Substitutions in a nanobody against an Alistipes riboflavin kinase/FMN adenylyltransferase

The target was the bifunctional riboflavin kinase/FMN adenylyltransferase from Alistipes.

Target sequence: MLIHRNFDSLPPIRRPAATIGSYDGVHAGHRAILGRIADIARERGGESVVVTFDPHPRSVVGSAPVMLLNTLPEKLALLAGTGIDHAVVVDFTPEFSRLSMEEFVERDLVGRLHVDTLLVGYNHHLGRDKRGDFDSLSELGRRSGFDVRMMPRQDVDAHKVSSTVIRGLVAGGNLRDAARCLGAPYFLSGRLAADGTVLGVESGKLLPPAGEYAVRVGRDFSDEGADARLTIGPGRALRLHGGEECLVPGNAVVTFL

Starting nanobody, numbered sequentially rather than by an antibody scheme: EVQLVESGGGVVQPGGSLRLSCAASGFTFGNFYMSWVRQAPGKGPEWVSWINDDGDITFYADSVKGRFTISRDNSKNTLYLQMNSLRPEDTALYYCATDLGDRPWFESSSQGTLVTVSS

Predicted structure:
């Protein structure tokens, strides 16, 4: 997967099949959408593109910060595992948030990405106005020379999960139900110090409540790692306890069991 | 423009009940997942409950399980929260919210409805 920042310096992308979203958590419903856009790209002889945002749009346009299921590096690592060809990470500034859906599509998707096909969710709104619905996007596609497709309702119904419910489950310590909704165990990434302290976890990363947790500790996302225990203390203090295999300093991926 | 208007808050004694309503407009309500969120004085937002678009799947925070029931009436574009066996720690400003997932430009505003549980 190739990673791009904004639309300014994109290489030529053959018949881009694009989908847009925050994709925080890369949960089962997200993977259904990502699988569908990959299939559309193959069908049309093109490449799949996920357009995502940093920071999370709700942290810019909402009344309070959104705690993240994934940091940007974590999200990109998960997206890379889905078989998507390109990720475009858009800087979601207050200025960007003021664009209408039409302005964004014309400027960036048509003018810079040269989008061939746009996949939207069932009853999807992309912008601040009502012109973000499927009919408005389809009309824009006819004018601008791209195809608009909707996720089949049955595929949406099979994956009735959301990042909001998963955040609630994690914040409440219900990691079993969160993992079921995610389709994978919850995790965090950081740097392990020699004393067992986990450093470099972003302040916006959602943690379960203070307490002790059974975990596995690996060096990266492909490393199954070793069994350990994680203590989450006051002030989001993170400390691993376990055998010497799990206390090797360096990059760490801590997966909740 | 998306609008969410909460009502049904008030002052109630411990052990009492309240039913909150959230009237939605400016979007196709029946196609969206919905949440209740609360904010106690001097605290951050706390997720309370969630319901899917058809109303057949619900989730609750452990602090409210068995006492609160989320529901919706898609024909009336209205979300509900039935709150029973209320406790002083349930005192908060209650908001409804759309679960927009991956929709970065969708913005809603709400004022919330105040629930005060005191003797």
């Amino acid at each position: 997967m190739l990673i791009h920042r904004n639309f300014d310096s994109l290489p030529p992308i053959r018949r881009p099949a694009a989908t847009i979203g925050s994709y925080d958590g890369v949960h089962a419903g997200h993977r259904a959408i990502l699988g569908r856009i990959a299939d559309i790209a193959r069908e049309r002889g093109g490449e799949s593109v996920v357009v995502t945002f940093d920071p999370h749009p709700r942290s810019v346009v909402g009344s309070a910060p959104v705690m993240l299921l994934n940091t940007l590096p974590e999200k990109l690592a998960l997206l890379a595992g889905t078989g998507i060809d390109h990720a475009v990470v858009v800087d979601f500034t207050p200025e960007f948030s003021r664009l209408s859906m039409e302005e964004f599509v014309e400027r960036d998707l048509v003018g810079r990405l040269h989008v061939d096909t746009l996949l939207v969710g069932y009853n999807h709104h992309l912008g601040r106005d009502k012109r973000g619905d499927f009919d408005s996007l389809s009309e824009l596609g006819r004018r601008s020379g791209f195809d608009v497709r909707m996720m089949p309702r049955q595929d949406v119904d099979a994956h009735k999960v959301s990042s909001t419910v998963i955040r609630g489950l994690v914040a409440g310590g219900n990691l079993r139900d969160a993992a079921r909704c995610l389709g994978a165990p919850y995790f965090l990434s950081g740097r392990l110090a020699a004393d067992g302290t986990v450093l470099g976890v972003e302040s916006g990363k959602l943690l379960p409540p203070a307490g002790e947790y059974a975990v596995r500790v690996g060096r990266d996302f492909s490393d199954e790692g070793a069994d350990a225990r994680l203590t989450i203390g006051p002030g989001r203090a993170l400390r691993l306890h376990g055998g010497e295999e799990c206390l090797v300093p360096g990059n760490a991926v801590v997966t909740f069991l | 423009e998306v609008q969410l208007v909460e009502s049904g808050g008030g002052v109630v004694q411990p052990g009492g009940s309240l039913r909150l309503s959230c009237a939605a407009s400016g979007f196709t309500f029946g196609n969206f997942y919905m949440s209740w969120v609360r904010q106690a004085p001097g605290k951050g937002p706390e997720w309370v409950s969630w319901i899917n678009d058809d109303g057949d799947i619900t989730f609750y925070a452990d602090s409210v399980k068995g006492r609160f029931t989320i529901s919706r009436d898609n024909s009336k574009n209205t979300l509900y929260l039935q709150m029973n066996s209320l406790r002083p720690e349930d005192t908060a400003l209650y908001y409804c919210a759309t679960d927009l997932g991956d929709r970065p430009w969708f913005e809603s505003s709400s004022q919330g409805t105040l629930v005060t549980v005191s003797s």

All the complexes were modelled, and every binding outcome is a prediction, not a measurement.

In the first trial, the D102->P + R103->F variant was predicted to engage the target less strongly than the starting design, which remained the incumbent. Binder D102 had rested against target G21 and H30, hydrogen bonding to S22, H30 and the Y23 backbone. Binder R103 had bonded to the backbone of target N123 and lain against H124 and H125. The variant could not be placed reliably, though neither new side chain could have supplied those hydrogen bonds.

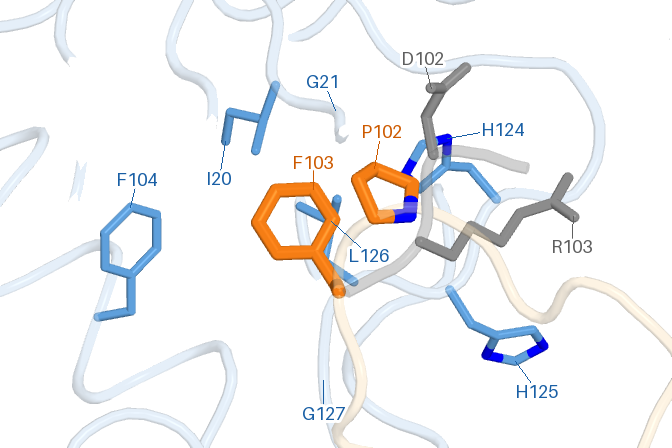
D102->P + R103->F laid onto the earlier pose near target G21, H124 and H125, with old side chains gray, new ones orange and target residues blue. Only one of the repeated predictions is pictured each time, with dashes for its possible hydrogen bonds; the text counts only contacts that most of the models share.

R103->F alone amounted to a neutral change in predicted binding. The phenylalanine gave up the bond to target N123 but settled among I20, G21, H124 and L126, perhaps a fair exchange. That pointed to the proline as the likely liability in the previous pair. The incumbent stayed, with its arginine.

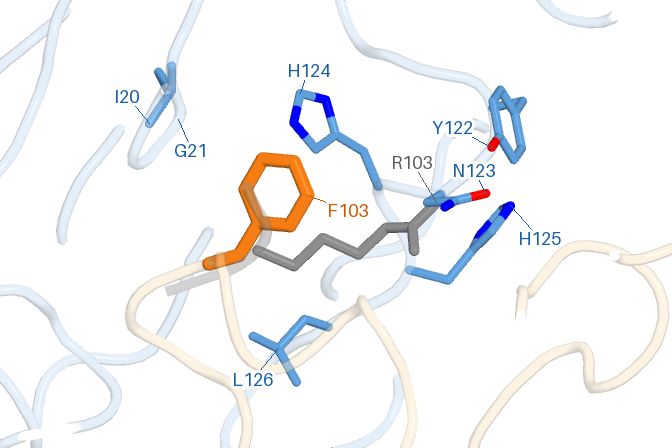
R103->F among target I20, G21 and N123 to L126.

For this binder, F32->Y + D102->G hindered predicted binding and was dropped. Binder F32 had leaned on target H125, and the variant gave no dependable model for comparison. Glycine removed the carboxylate that had bonded around target S22 and H30, again suggesting that the aspartate mattered, although the tyrosine may have contributed.

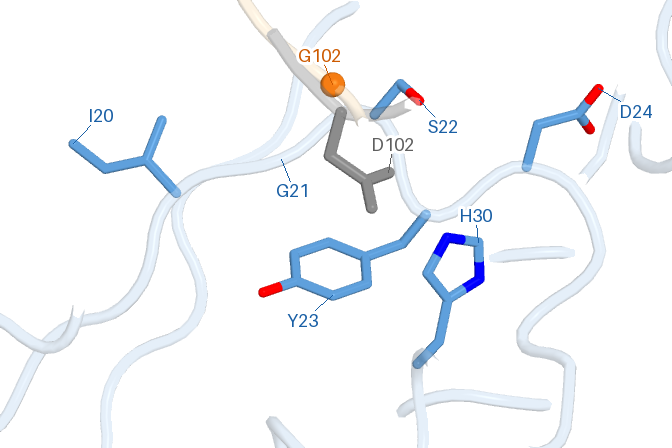
D102->G beside target G21, S22, Y23 and H30.

The binder carrying F32->Y + D53->Q underperformed the incumbent in computed binding, and its placement was also uncertain. Binder D53 had formed a salt bridge with target K160 while sitting near the like-charged D157. Glutamine would have removed attraction and repulsion together, and its effect could not be separated from the tyrosine's.

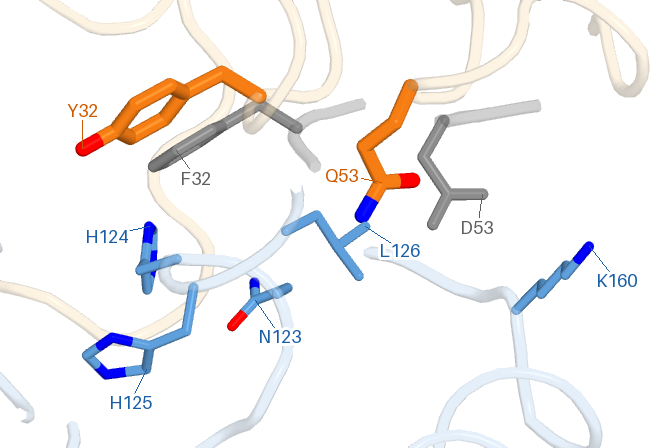
F32->Y + D53->Q with target N123, H125 and K160.

The Y33->H + L100->S form was predicted to grip the target more tightly and became the incumbent. Binder Y33 had rested on target K160, whereas the histidine found no consistent partner. Binder L100 had only grazed target R58, and the serine hydrogen bonded to it. A small hydroxyl plausibly suited that charged neighbour better than leucine did, but neither substitution was tested alone. Binder P45 also picked up a contact with target P65.

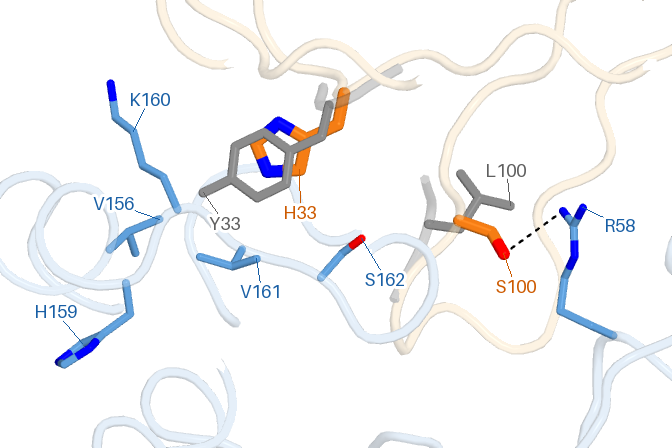
Y33->H + L100->S with target R58, K160 and S162.

W105->F made the modelled binder stickier toward the target and was carried forward. In the incumbent, the tryptophan had touched target F92, F96, S97, F104 and L126 to R128, with a hydrogen bond to the S97 backbone. Phenylalanine lost that bond but kept the aromatic neighbours and added target L99 and M101. The smaller, wholly nonpolar ring seemed to fit this hydrophobic cluster better. Elsewhere, binder N31 met target H125 and binder F59 met target C181, while the contact from binder P45 lapsed.

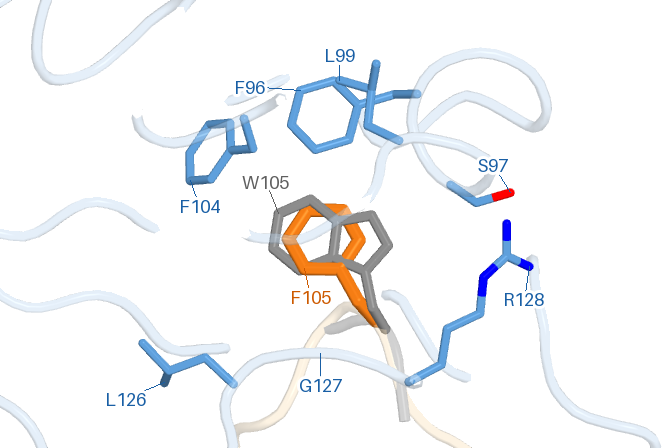
W105->F among target F96, S97, L99, F104 and L126.

The F105->P + E107->R variant was predicted to engage the target far less strongly than the incumbent did. No trustworthy arrangement emerged, but either substitution could have been costly. Proline took the ring out of the hydrophobic cluster, and arginine put a positive charge where binder E107 had made a salt bridge with target R58.

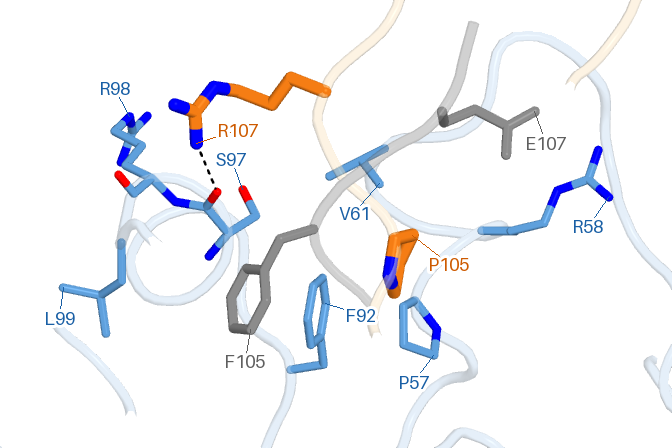
F105->P + E107->R near target R58, V61, F92 and L99.

R103->I was a large setback for predicted binding. In the incumbent, the arginine lay against target H124 and hydrogen bonded to the H125 backbone. Isoleucine kept only the H124 contact, and binder D62 lost its hydrogen bond to target N174. Since phenylalanine had been tolerated in the starting design, charge was probably not the whole story. A short, beta-branched side chain may have lacked the reach to replace the bond with broader packing.

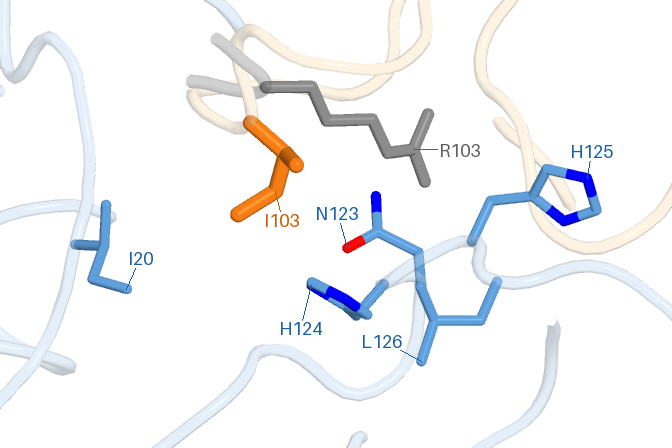
R103->I beside target N123, H124, H125 and L126.

I57->D + E107->D hindered binding in the prediction, and neither was kept. Binder position 57 still touched target K160, and the shorter acid at 107 kept its salt bridge to target R58 but no longer lay against it. Binder R103 gained a bond to the backbone of target G127, while binder D53 and F105 parted from target K160 and F104, respectively. Complementary charge apparently did not make up for these losses.

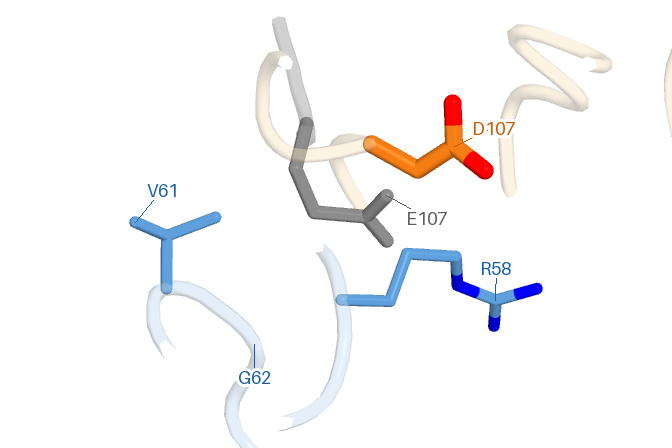
E107->D with target R58, V61 and G62.

The binder carrying S100->D fell far short of the incumbent in predicted binding. By then the serine had no persistent target contact, and the aspartate merely brushed target R58 without forming a salt bridge. Binder P45 and D99 gained packing, but binder W47 left target V165 and binder D53 lost target K160. The local contacts did not explain so large a drop, though another acid near binder D99 and D102 may have disturbed the loop.

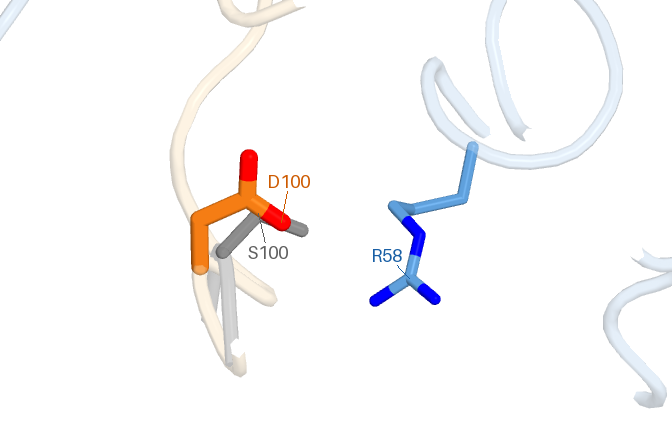
S100->D beside target R58.

The W50->Y form was predicted to grip the target far less tightly. Tryptophan had covered target S162 and V165, whereas tyrosine reached only V165. Binder E107 gained a contact with target V61, but binder D53, F59 and D62 lost target K160, C181 and N174, respectively. The broad indole probably helped seat this whole face of the nanobody.

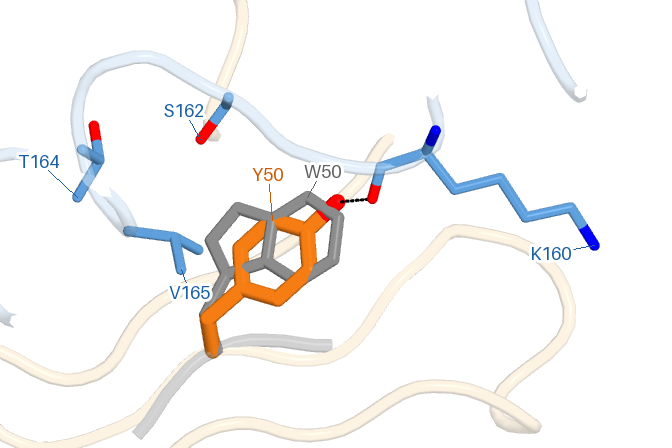
W50->Y with target K160, S162, T164 and V165.

N31->Q + W50->R left the modelled binder far less sticky toward the target, so the incumbent stood. Binder N31 had touched target H125, and the variant could not be positioned with confidence. Exchanging the indole beside target V165 for a flexible, charged chain was a plausible cause, given the previous trial, but the glutamine could not be excused.

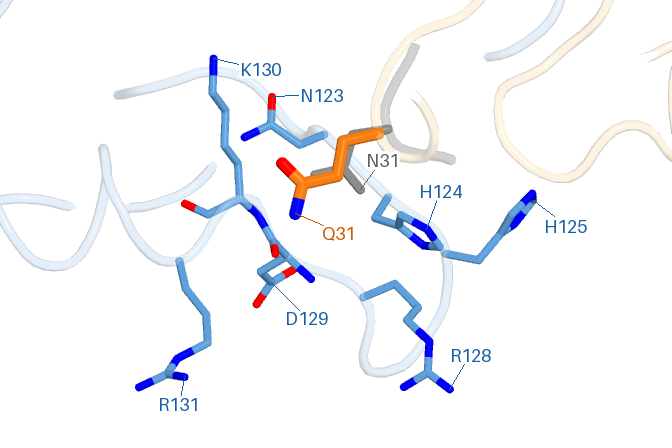
N31->Q near target N123, H125, D129 and K130.

The N31->S + S35->Y variant was predicted to engage the target more strongly than the incumbent did, and replaced it. Binder position 31 moved from target H125 to K130, and the tyrosine rested against target T164, which binder S35 had scarcely reached. Binder D102 gained a hydrogen bond to the backbone of target S22. The larger side chain may have filled a gap, though the credit belonged to the pair. The bridge from binder D53 to target K160 disappeared here too, so its loss alone was a poor explanation for earlier setbacks.

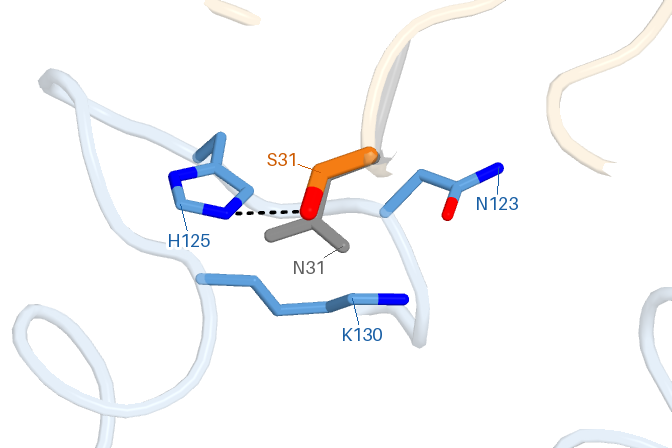
N31->S with target N123, H125 and K130.

H33->Y + D53->L was a major predicted setback. In the new incumbent, binder H33 hydrogen bonded to target N123, and binder D53 formed a salt bridge with target R153. Tyrosine only skimmed target V156, V161 and S162, leucine hardly met R153, and binder D102 lost its new backbone bond. Trading matched polar partners for glancing contacts probably accounted for the drop.

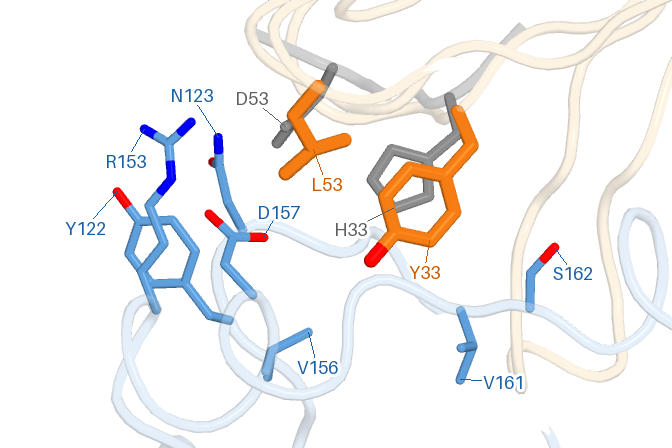
H33->Y + D53->L with target N123, R153, V156, V161 and S162.

S31->D + F105->L severely hindered computed binding and was not kept. The aspartate lost the serine's contact with target K130, despite its complementary charge, and only grazed N123 and H125. Leucine touched target L126 instead of the cluster around F92, F96 and F104, suggesting that hydrophobicity without a ring was not enough, although this pair could not prove it. Binder F59 also lost target C181, and binder D102 lost its bond to the target S22 backbone.

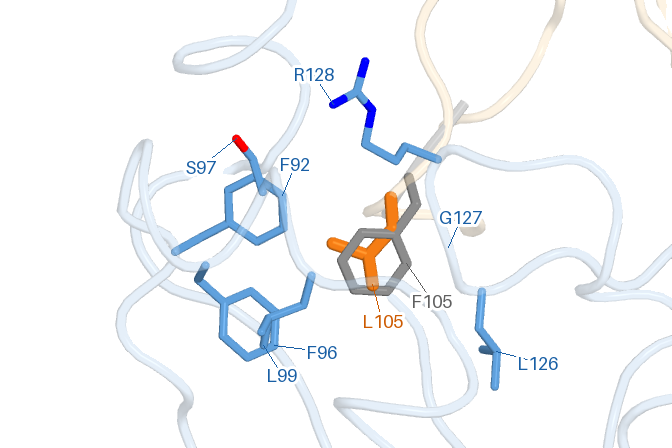
F105->L among target F92, F96, L99 and L126.

The best design carried N31->S + Y33->H + S35->Y + L100->S + W105->F. It was predicted to bind far better than the start, and its interface was modelled with confidence.

Final sequence: EVQLVESGGGVVQPGGSLRLSCAASGFTFGSFHMYWVRQAPGKGPEWVSWINDDGDITFYADSVKGRFTISRDNSKNTLYLQMNSLRPEDTALYYCATDSGDRPFFESSSQGTLVTVSS

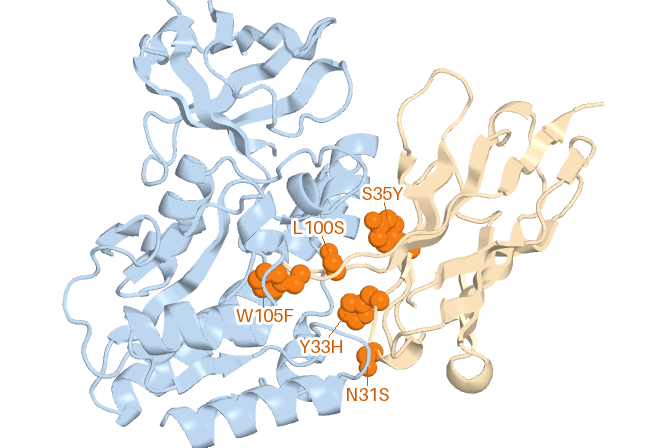
The whole final complex, with the target pale blue, the binder pale orange and side chains that differ from the start as orange spheres.

Against this target, the predictions favored a binder loop that combined polar anchoring with hydrophobic packing. Binder D102 bonded to target S22, Y23 and H30, and binder D99 to target S162 and T164. Binder P104 and F105 occupied the nonpolar surface around target F53, F92, F96 and F104, with phenylalanine preferred to tryptophan at 105. Binder position 103 suited a long or aromatic side chain, and binder E107 paired with target R58. Around the target helix bearing T164 and V165, the favored binder face was aromatic, comprising Y35, W47, W50 and F59, with the clearest evidence for tryptophan at 50.

With less certainty, because they changed in pairs, the predictions favored serine at binder positions 31 and 100, histidine at 33, and aspartate at 53 facing target R153. They argued directly against isoleucine at binder position 103, aspartate at 100 and tyrosine at 50. They also disfavored combinations that removed the acid at 102 or the ring at 105, and gave no reward for adding an acid simply because a target lysine or arginine lay nearby.